The target is a bacterial YubB ferredoxin-like domain-containing protein, or possibly one domain of it: MGYRSEVGFACDPIVKEIIKTVSEWNKDLRQLINDGDDLTHDKEQGRWRWDWVKWYEGYPEIDTMERIMQFVENAEMQGLSYDSFGFIRIGEDYGDIEQKGAPFEFDLYVNRSVEI

The starting binder is a nanobody: QVQLQESGGGLVQAGGSLRLSCAASERTLSIKTLGWFRQGPGKEREFAAAINTASRRTYYADSVKGRFTISRDNDKNTVYLQMNSLKPDDTAVYYCAASNTYSEALRRLPSGYVYWGQGTQVTVSS

Here is the predicted structure of the unmutated complex.
Amino acid sequence: MGYRSEVGFACDPIVKEIIKTVSEWNKDLRQLINDGDDLTHDKEQGRWRWDWVKWYEGYPEIDTMERIMQFVENAEMQGLSYDSFGFIRIGEDYGDIEQKGAPFEFDLYVNRSVEI
Amino acid sequence: QVQLQESGGGLVQAGGSLRLSCAASERTLSIKTLGWFRQGPGKEREFAAAINTASRRTYYADSVKGRFTISRDNDKNTVYLQMNSLKPDDTAVYYCAASNTYSEALRRLPSGYVYWGQGTQVTVSS
Repeated sequence: MGYRSEVGFACDPIVKEIIKTVSEWNKDLRQLINDGDDLTHDKEQGRWRWDWVKWYEGYPEIDTMERIMQFVENAEMQGLSYDSFGFIRIGEDYGDIEQKGAPFEFDLYVNRSVEI
Repeated sequence: QVQLQESGGGLVQAGGSLRLSCAASERTLSIKTLGWFRQGPGKEREFAAAINTASRRTYYADSVKGRFTISRDNDKNTVYLQMNSLKPDDTAVYYCAASNTYSEALRRLPSGYVYWGQGTQVTVSS
């Protein structure tokens, strides 16, 4: 069956343009983006959610997305830095939460509650 | 190079309202925070309001909270400051500003902003 995650990603317009450009030439990334729920509320910004995804190192579409995030975090050039995007992954195991960039700046957060 | 231009300033009686506009000369992909600052006679430039362009969260100086509202129109590349219940102490030159950071520490500081408008005078009479 495979280990699954819930993933949220949001970004500034410059990062959205990078993703768009890479997707024109990389069908694996294009498929990942197309499979996501597009939750964009600002036309120029990107905002996607994947509710049940194998976010695995070694998968071409995942590796490509991870490399884009790494590039943006390390660029330190006009408008590209760690706060140009937000990323959260929540795995099936309790406490398996991964965050990159600046999710809070994009209203991206973990929402958990106690059900009684 | 981003050019910011304020408009909407003028003379108004205390208790009145004004709406300031700030138009950007071109679209920029790197702007993260938009803000309004003001400088009263003999005073330093001080923070009035800001908006986070990603979350659209708004922030206000205590002196204007509840009376001023910052908003943005992405389609027009314009940010607004609606000023209600104006007081003589609100008399100042109002500056529009833009920054490349979402930093909370820099949001209220003029040094955190990269682009500035020329300012528009607001005068509130008794």

The site combines helical target residues, including P13, I14 and F104 to F106, with loops bearing D12, D42, E44, Q45, Q78 to S81, D83, S84 and D107. It is rich in acidic side chains, with hydrophobic patches among them. Nanobody residues are numbered sequentially along the chain, not by an antibody scheme. Every structure here, like every gain, loss or tie, is a computational estimate rather than a measurement. Each variant is built on the current lead, at first the starting binder, and compared with it.

Is R57P, in CDR2, expected to raise or lower affinity? It is expected to lower it. The arginine lies against the target's F104, hydrogen-bonds to its backbone and forms a salt bridge with target D107. With proline, the binder cannot be placed reliably. Proline removes a backbone NH and restricts the loop's shape, so the cause may be the backbone rather than the lost contacts.

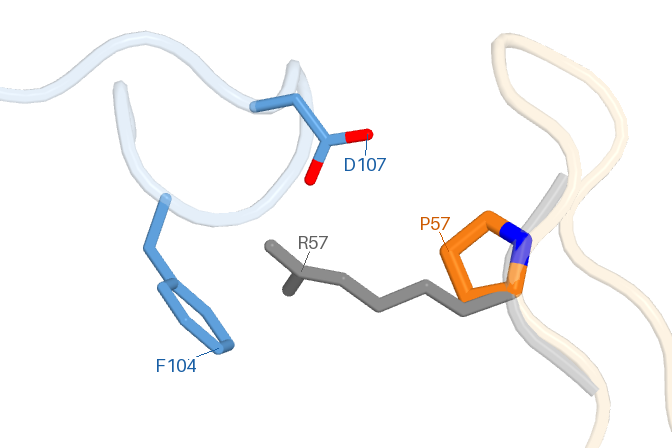
R57P is laid onto the earlier design's pose near target F104 and D107, with the old side chain gray, the new one orange and target residues blue. Here and below, any dashes link polar atoms that lie close in one sampled model; a bond that most other predictions lack is treated as absent in the text.

What is the verdict on R27D in CDR1: a help, a hindrance or neither? A hindrance, by prediction. The arginine rests against the target's E44 and pairs with its charge, while the variant has no dependable pose. Aspartate probably turns that attraction into repulsion.

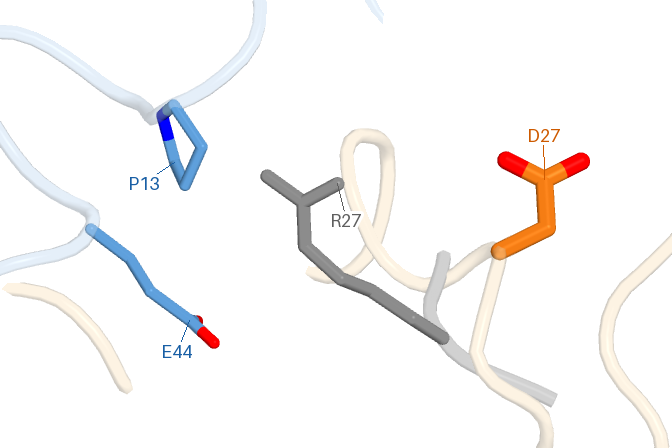
R27D is shown with target P13 and E44.

Can you make T53S and R57M together in CDR2 without losing binding? No, predicted binding drops. The binder's T53 hydrogen-bonds through its backbone to target Q45, and serine could in principle do the same. Methionine cannot reproduce R57's salt bridge to target D107. The modelled complex becomes uncertain, and neither substitution can be singled out.

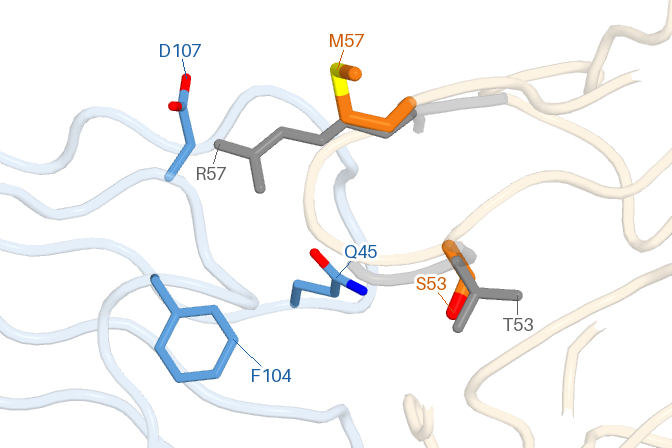
R57M and T53S are shown with target Q45, F104 and D107.

Does combining L29S in CDR1 with Y102A in CDR3 impair binding? Yes, modelled binding is impaired. The leucine covers the target's P13 and I14, while the tyrosine hydrogen-bonds to target D12 and leans on D83, E105 and F106. With both side chains cut short, no convincing pose emerges. Lost contact surface is a plausible cause, though each position's share is unknown.

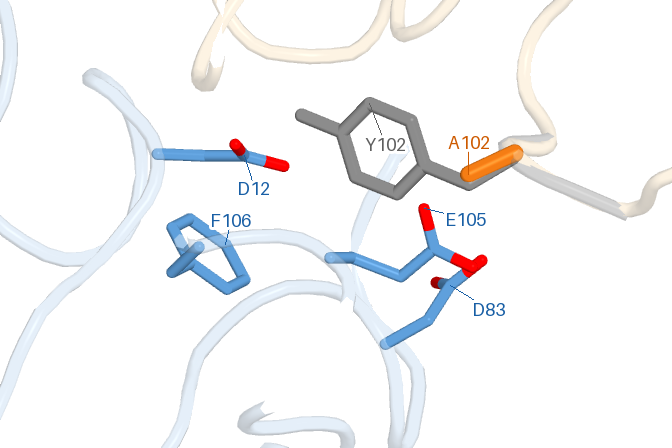
Y102A is laid onto the earlier design's pose beside target D12, D83, E105 and F106.

Should Y102R strengthen or weaken binding? It is expected to strengthen it, and this variant becomes the current lead. Arginine replaces the tyrosine's hydrogen bond to target D12 with a salt bridge, makes hydrogen bonds with target D83 and stays against E105, though it leaves F106. A long, positive side chain seems well suited to this acidic cluster. Elsewhere, the binder's K32 settles against target S84 and its N52 bonds to the backbone of target E105, while its R56 loses a salt bridge to target D42.

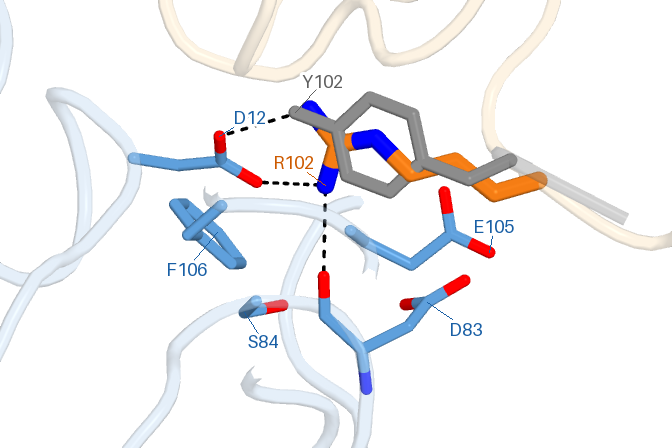
Y102R is shown among target D12, D83, S84, E105 and F106.

Does N100R, in CDR3, help or hinder? Neither, really, in the prediction. The asparagine only grazes the target's Q78, and arginine makes fuller contact. Glutamine offers no charge to pair with, which may be why the extra reach earns nothing. The lead keeps N100.

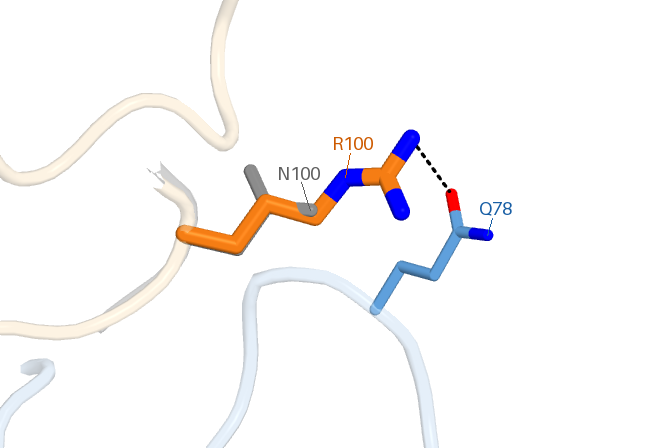
N100R is shown beside target Q78.

Is it safe to make T28S in CDR1? Yes, predicted binding holds steady. Neither threonine nor serine has lasting contact with the target, so removing a methyl group plausibly matters little. The substitution is not kept.

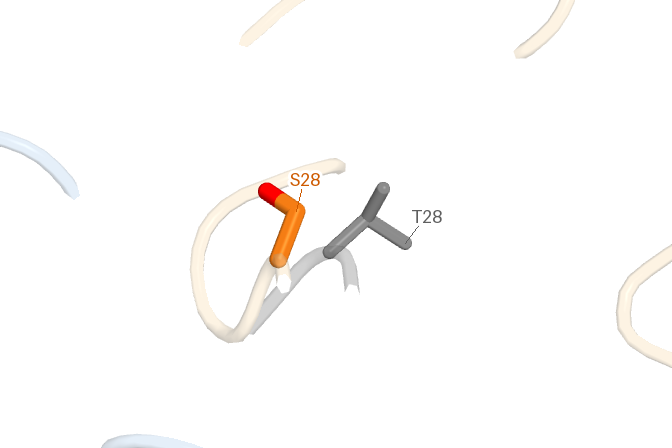
T28S is shown, with no target residue close enough to draw.

Does S30F, also in CDR1, harm binding? No, it improves computed binding and joins the lead. The serine merely brushes the target's Q78 and G79, whereas phenylalanine nestles against its I14, M77 and G79. The ring appears to cover a hydrophobic patch that the small, polar serine leaves unused.

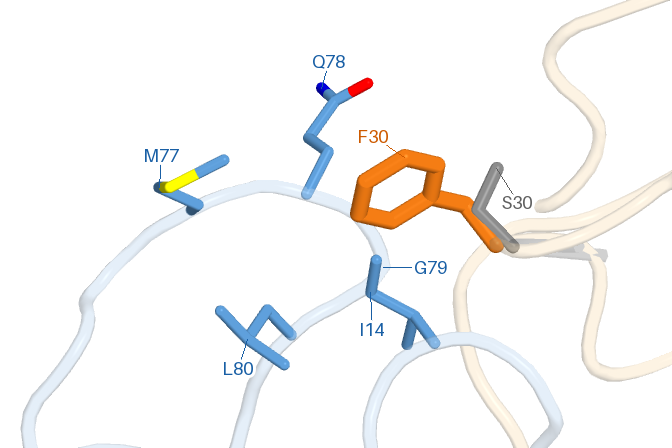
S30F is shown with target I14, M77, Q78, G79 and L80.

Are L34V in CDR1 and N100L in CDR3 together expected to enhance or reduce affinity? They are expected to enhance it, and both are carried forward. Binder position 34 makes no persistent target contact with either residue. In the current lead, N100 touches and hydrogen-bonds to target Q78, and leucine keeps the contact without the bond. The binder's L29 also gains a backbone-to-backbone hydrogen bond with target I14. The loops may be better seated, but the credit belongs to the pair.

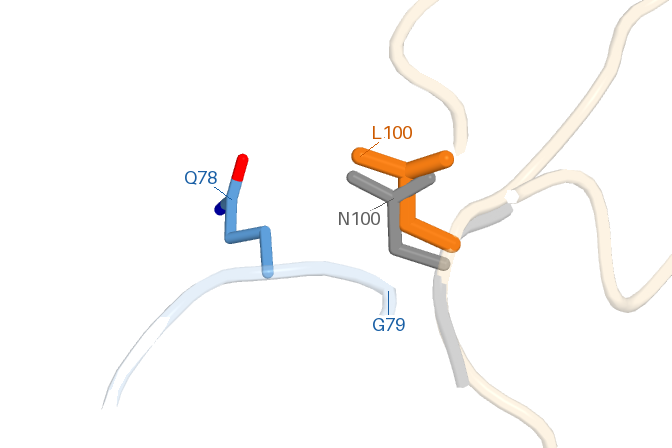
N100L is shown with target Q78 and G79.

How would you judge V34M with R102Y: a help, a hindrance or neither? A predicted hindrance. Methionine, like valine, stays out of the interface. Tyrosine regains contact with the target's F106 but trades the salt bridge to target D12 for a hydrogen bond. The binder's K32 and N52 also lose hydrogen bonds, to target S81 and the E105 backbone respectively. This agrees with the earlier preference for arginine at 102, although V34M may contribute.

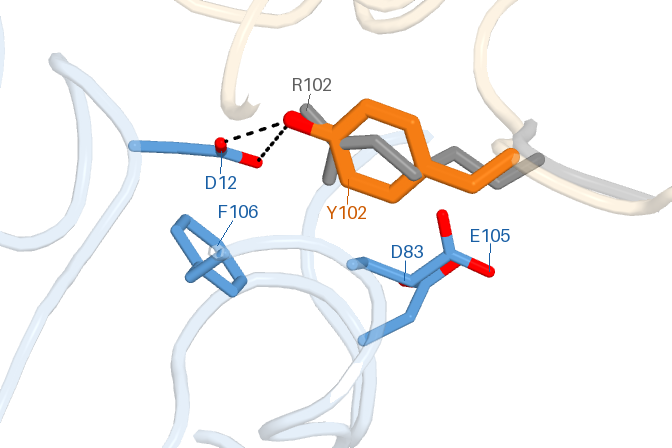
R102Y is shown with target D12, D83, E105 and F106.

Can you introduce L109S in CDR3 without giving up binding? Yes, binding is predicted to stay about level. Neither side chain engages the target, and a new contact between the binder's S55 and target D107 brings no clear benefit. The lead is unchanged.

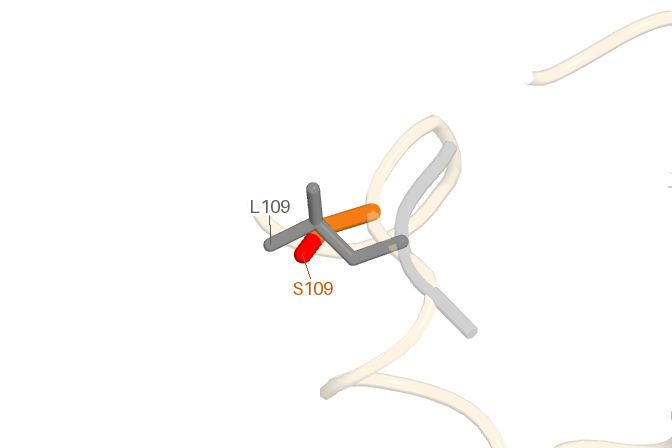
L109S is shown, with no target residue within drawing range.

Does pairing T33V in CDR1 with L109S impair binding? No, modelled binding improves, and both enter the lead. Since L109S alone is neutral, the gain points to T33V, by itself or in combination. Neither position holds a contact with the target, so contacts do not explain it. Valine might help by supporting the loop beside the binder's K32.

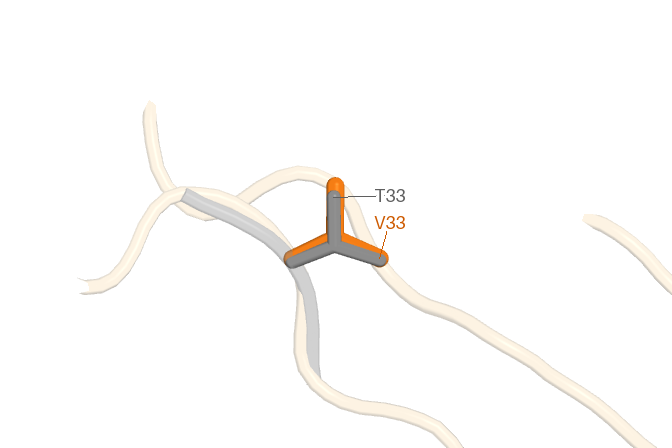
T33V is shown, with no target residue near enough to appear.

Should K32N in CDR1 with A54R in CDR2 raise or lower affinity? The pair is expected to lower it sharply. The lysine forms a salt bridge with target D83, hydrogen-bonds to S84 and lies along G79, while the alanine sits against target F106. The variant yields no trustworthy pose. Asparagine lacks lysine's charge and reach, and arginine may be too large for the alanine's place, so either could be responsible.

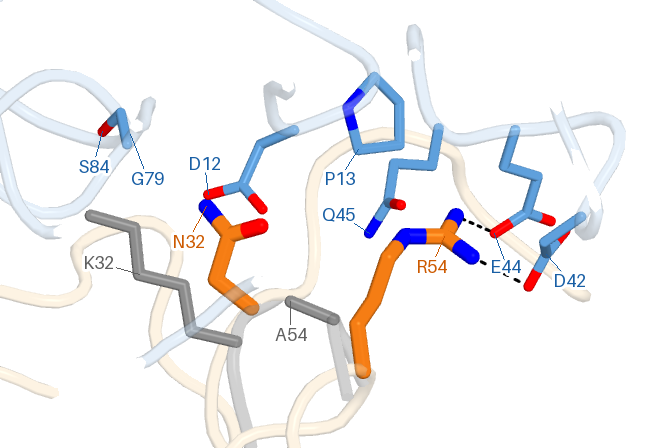
A54R and K32N are shown with target residues including D12, D42, E44, G79 and S84.

Is R57A a help, a hindrance or neither? Neither, as computed, and the lead keeps its arginine. Alanine gives up the contacts with target F104 and D107, and the binder's N74 leaves target D42, while its S55 gains a backbone hydrogen bond with target E105. The arginine's contacts therefore look dispensable in this lead. That suggests R57P suffers from proline itself, and that the T53S and R57M result reflects more than a lost salt bridge, though both are built on the starting binder.

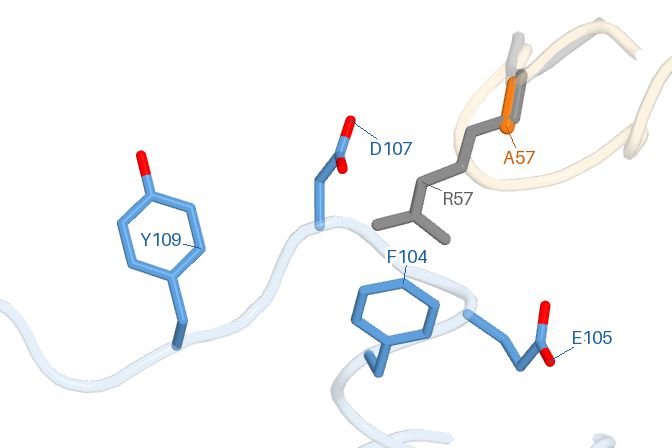
R57A is shown with target F104, E105, D107 and Y109.

Can you combine K32I and T53N without losing binding? No, predicted binding falls steeply, and the binder has no well-defined placement. Isoleucine cannot replace the lysine's polar bonds to target D83 and S84. Asparagine might disturb the backbone bond from binder position 53 to target Q45. This pair cannot separate the two effects.

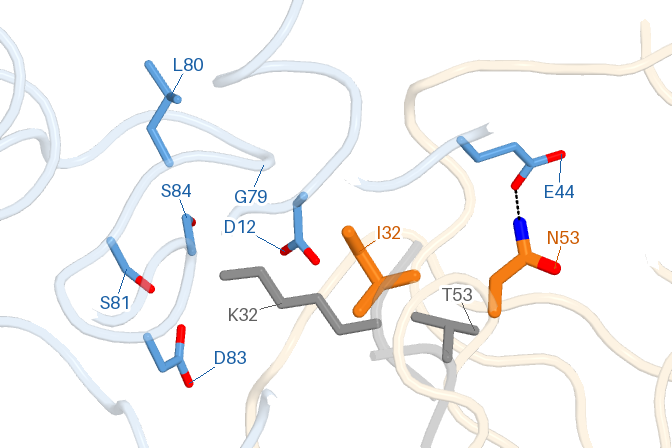
K32I and T53N are shown with target residues including E44, G79, S81, D83 and S84.

Does K32L alone impair binding? Yes, severely in the model, again leaving no reliable pose. Leucine offers hydrocarbon surface but no charge for target D83 and no side-chain hydrogen bond for S84. The lysine's charged tip thus seems central, and its loss could be enough to explain the large drops with K32N and K32I as well.

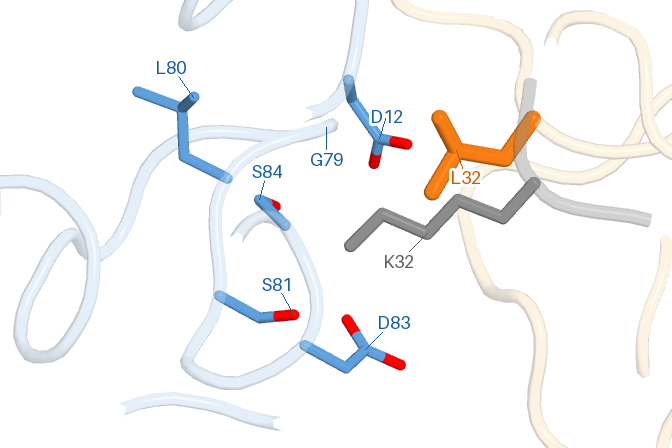
K32L is shown with target D12, G79, L80, S81, D83 and S84.

The best design overall carries S30F, T33V, L34V, N100L, Y102R and L109S. It is predicted to bind far better than the starting nanobody, with a confidently modelled interface: QVQLQESGGGLVQAGGSLRLSCAASERTLFIKVVGWFRQGPGKEREFAAAINTASRRTYYADSVKGRFTISRDNDKNTVYLQMNSLKPDDTAVYYCAASLTRSEALRRSPSGYVYWGQGTQVTVSS

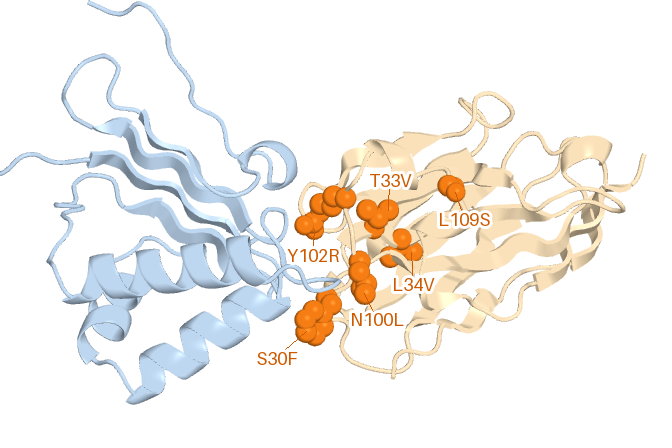
The whole final complex is shown with the target pale blue, the binder pale orange and the side chains that differ from the start as orange spheres.

For this target, the predictions favor positive side chains placed against particular acidic residues. The binder's K32, at target D83 and S84, has the strongest support. Arginine is preferred over tyrosine at binder position 102, facing target D12, and over aspartate at 27, which pairs with target E17 and E44 in the final model. Not every charge counts, since arginine adds nothing clear at 100 and can give way to alanine at 57.

The predictions also favor hydrophobic cover for the target's P13, I14 and G79, supplied by the binder's L29 and especially F30. Binder L100 against target Q78, and V33 and V34 away from the interface, belong to favorable pairs. In CDR2, the best design retains N52 at target E105, T53 at Q45 and a small A54 against F106, though none is tested alone. The changes to avoid are uncharged replacements for K32, an acidic residue at 27, proline at 57, and shrinking positions 29 and 102 together.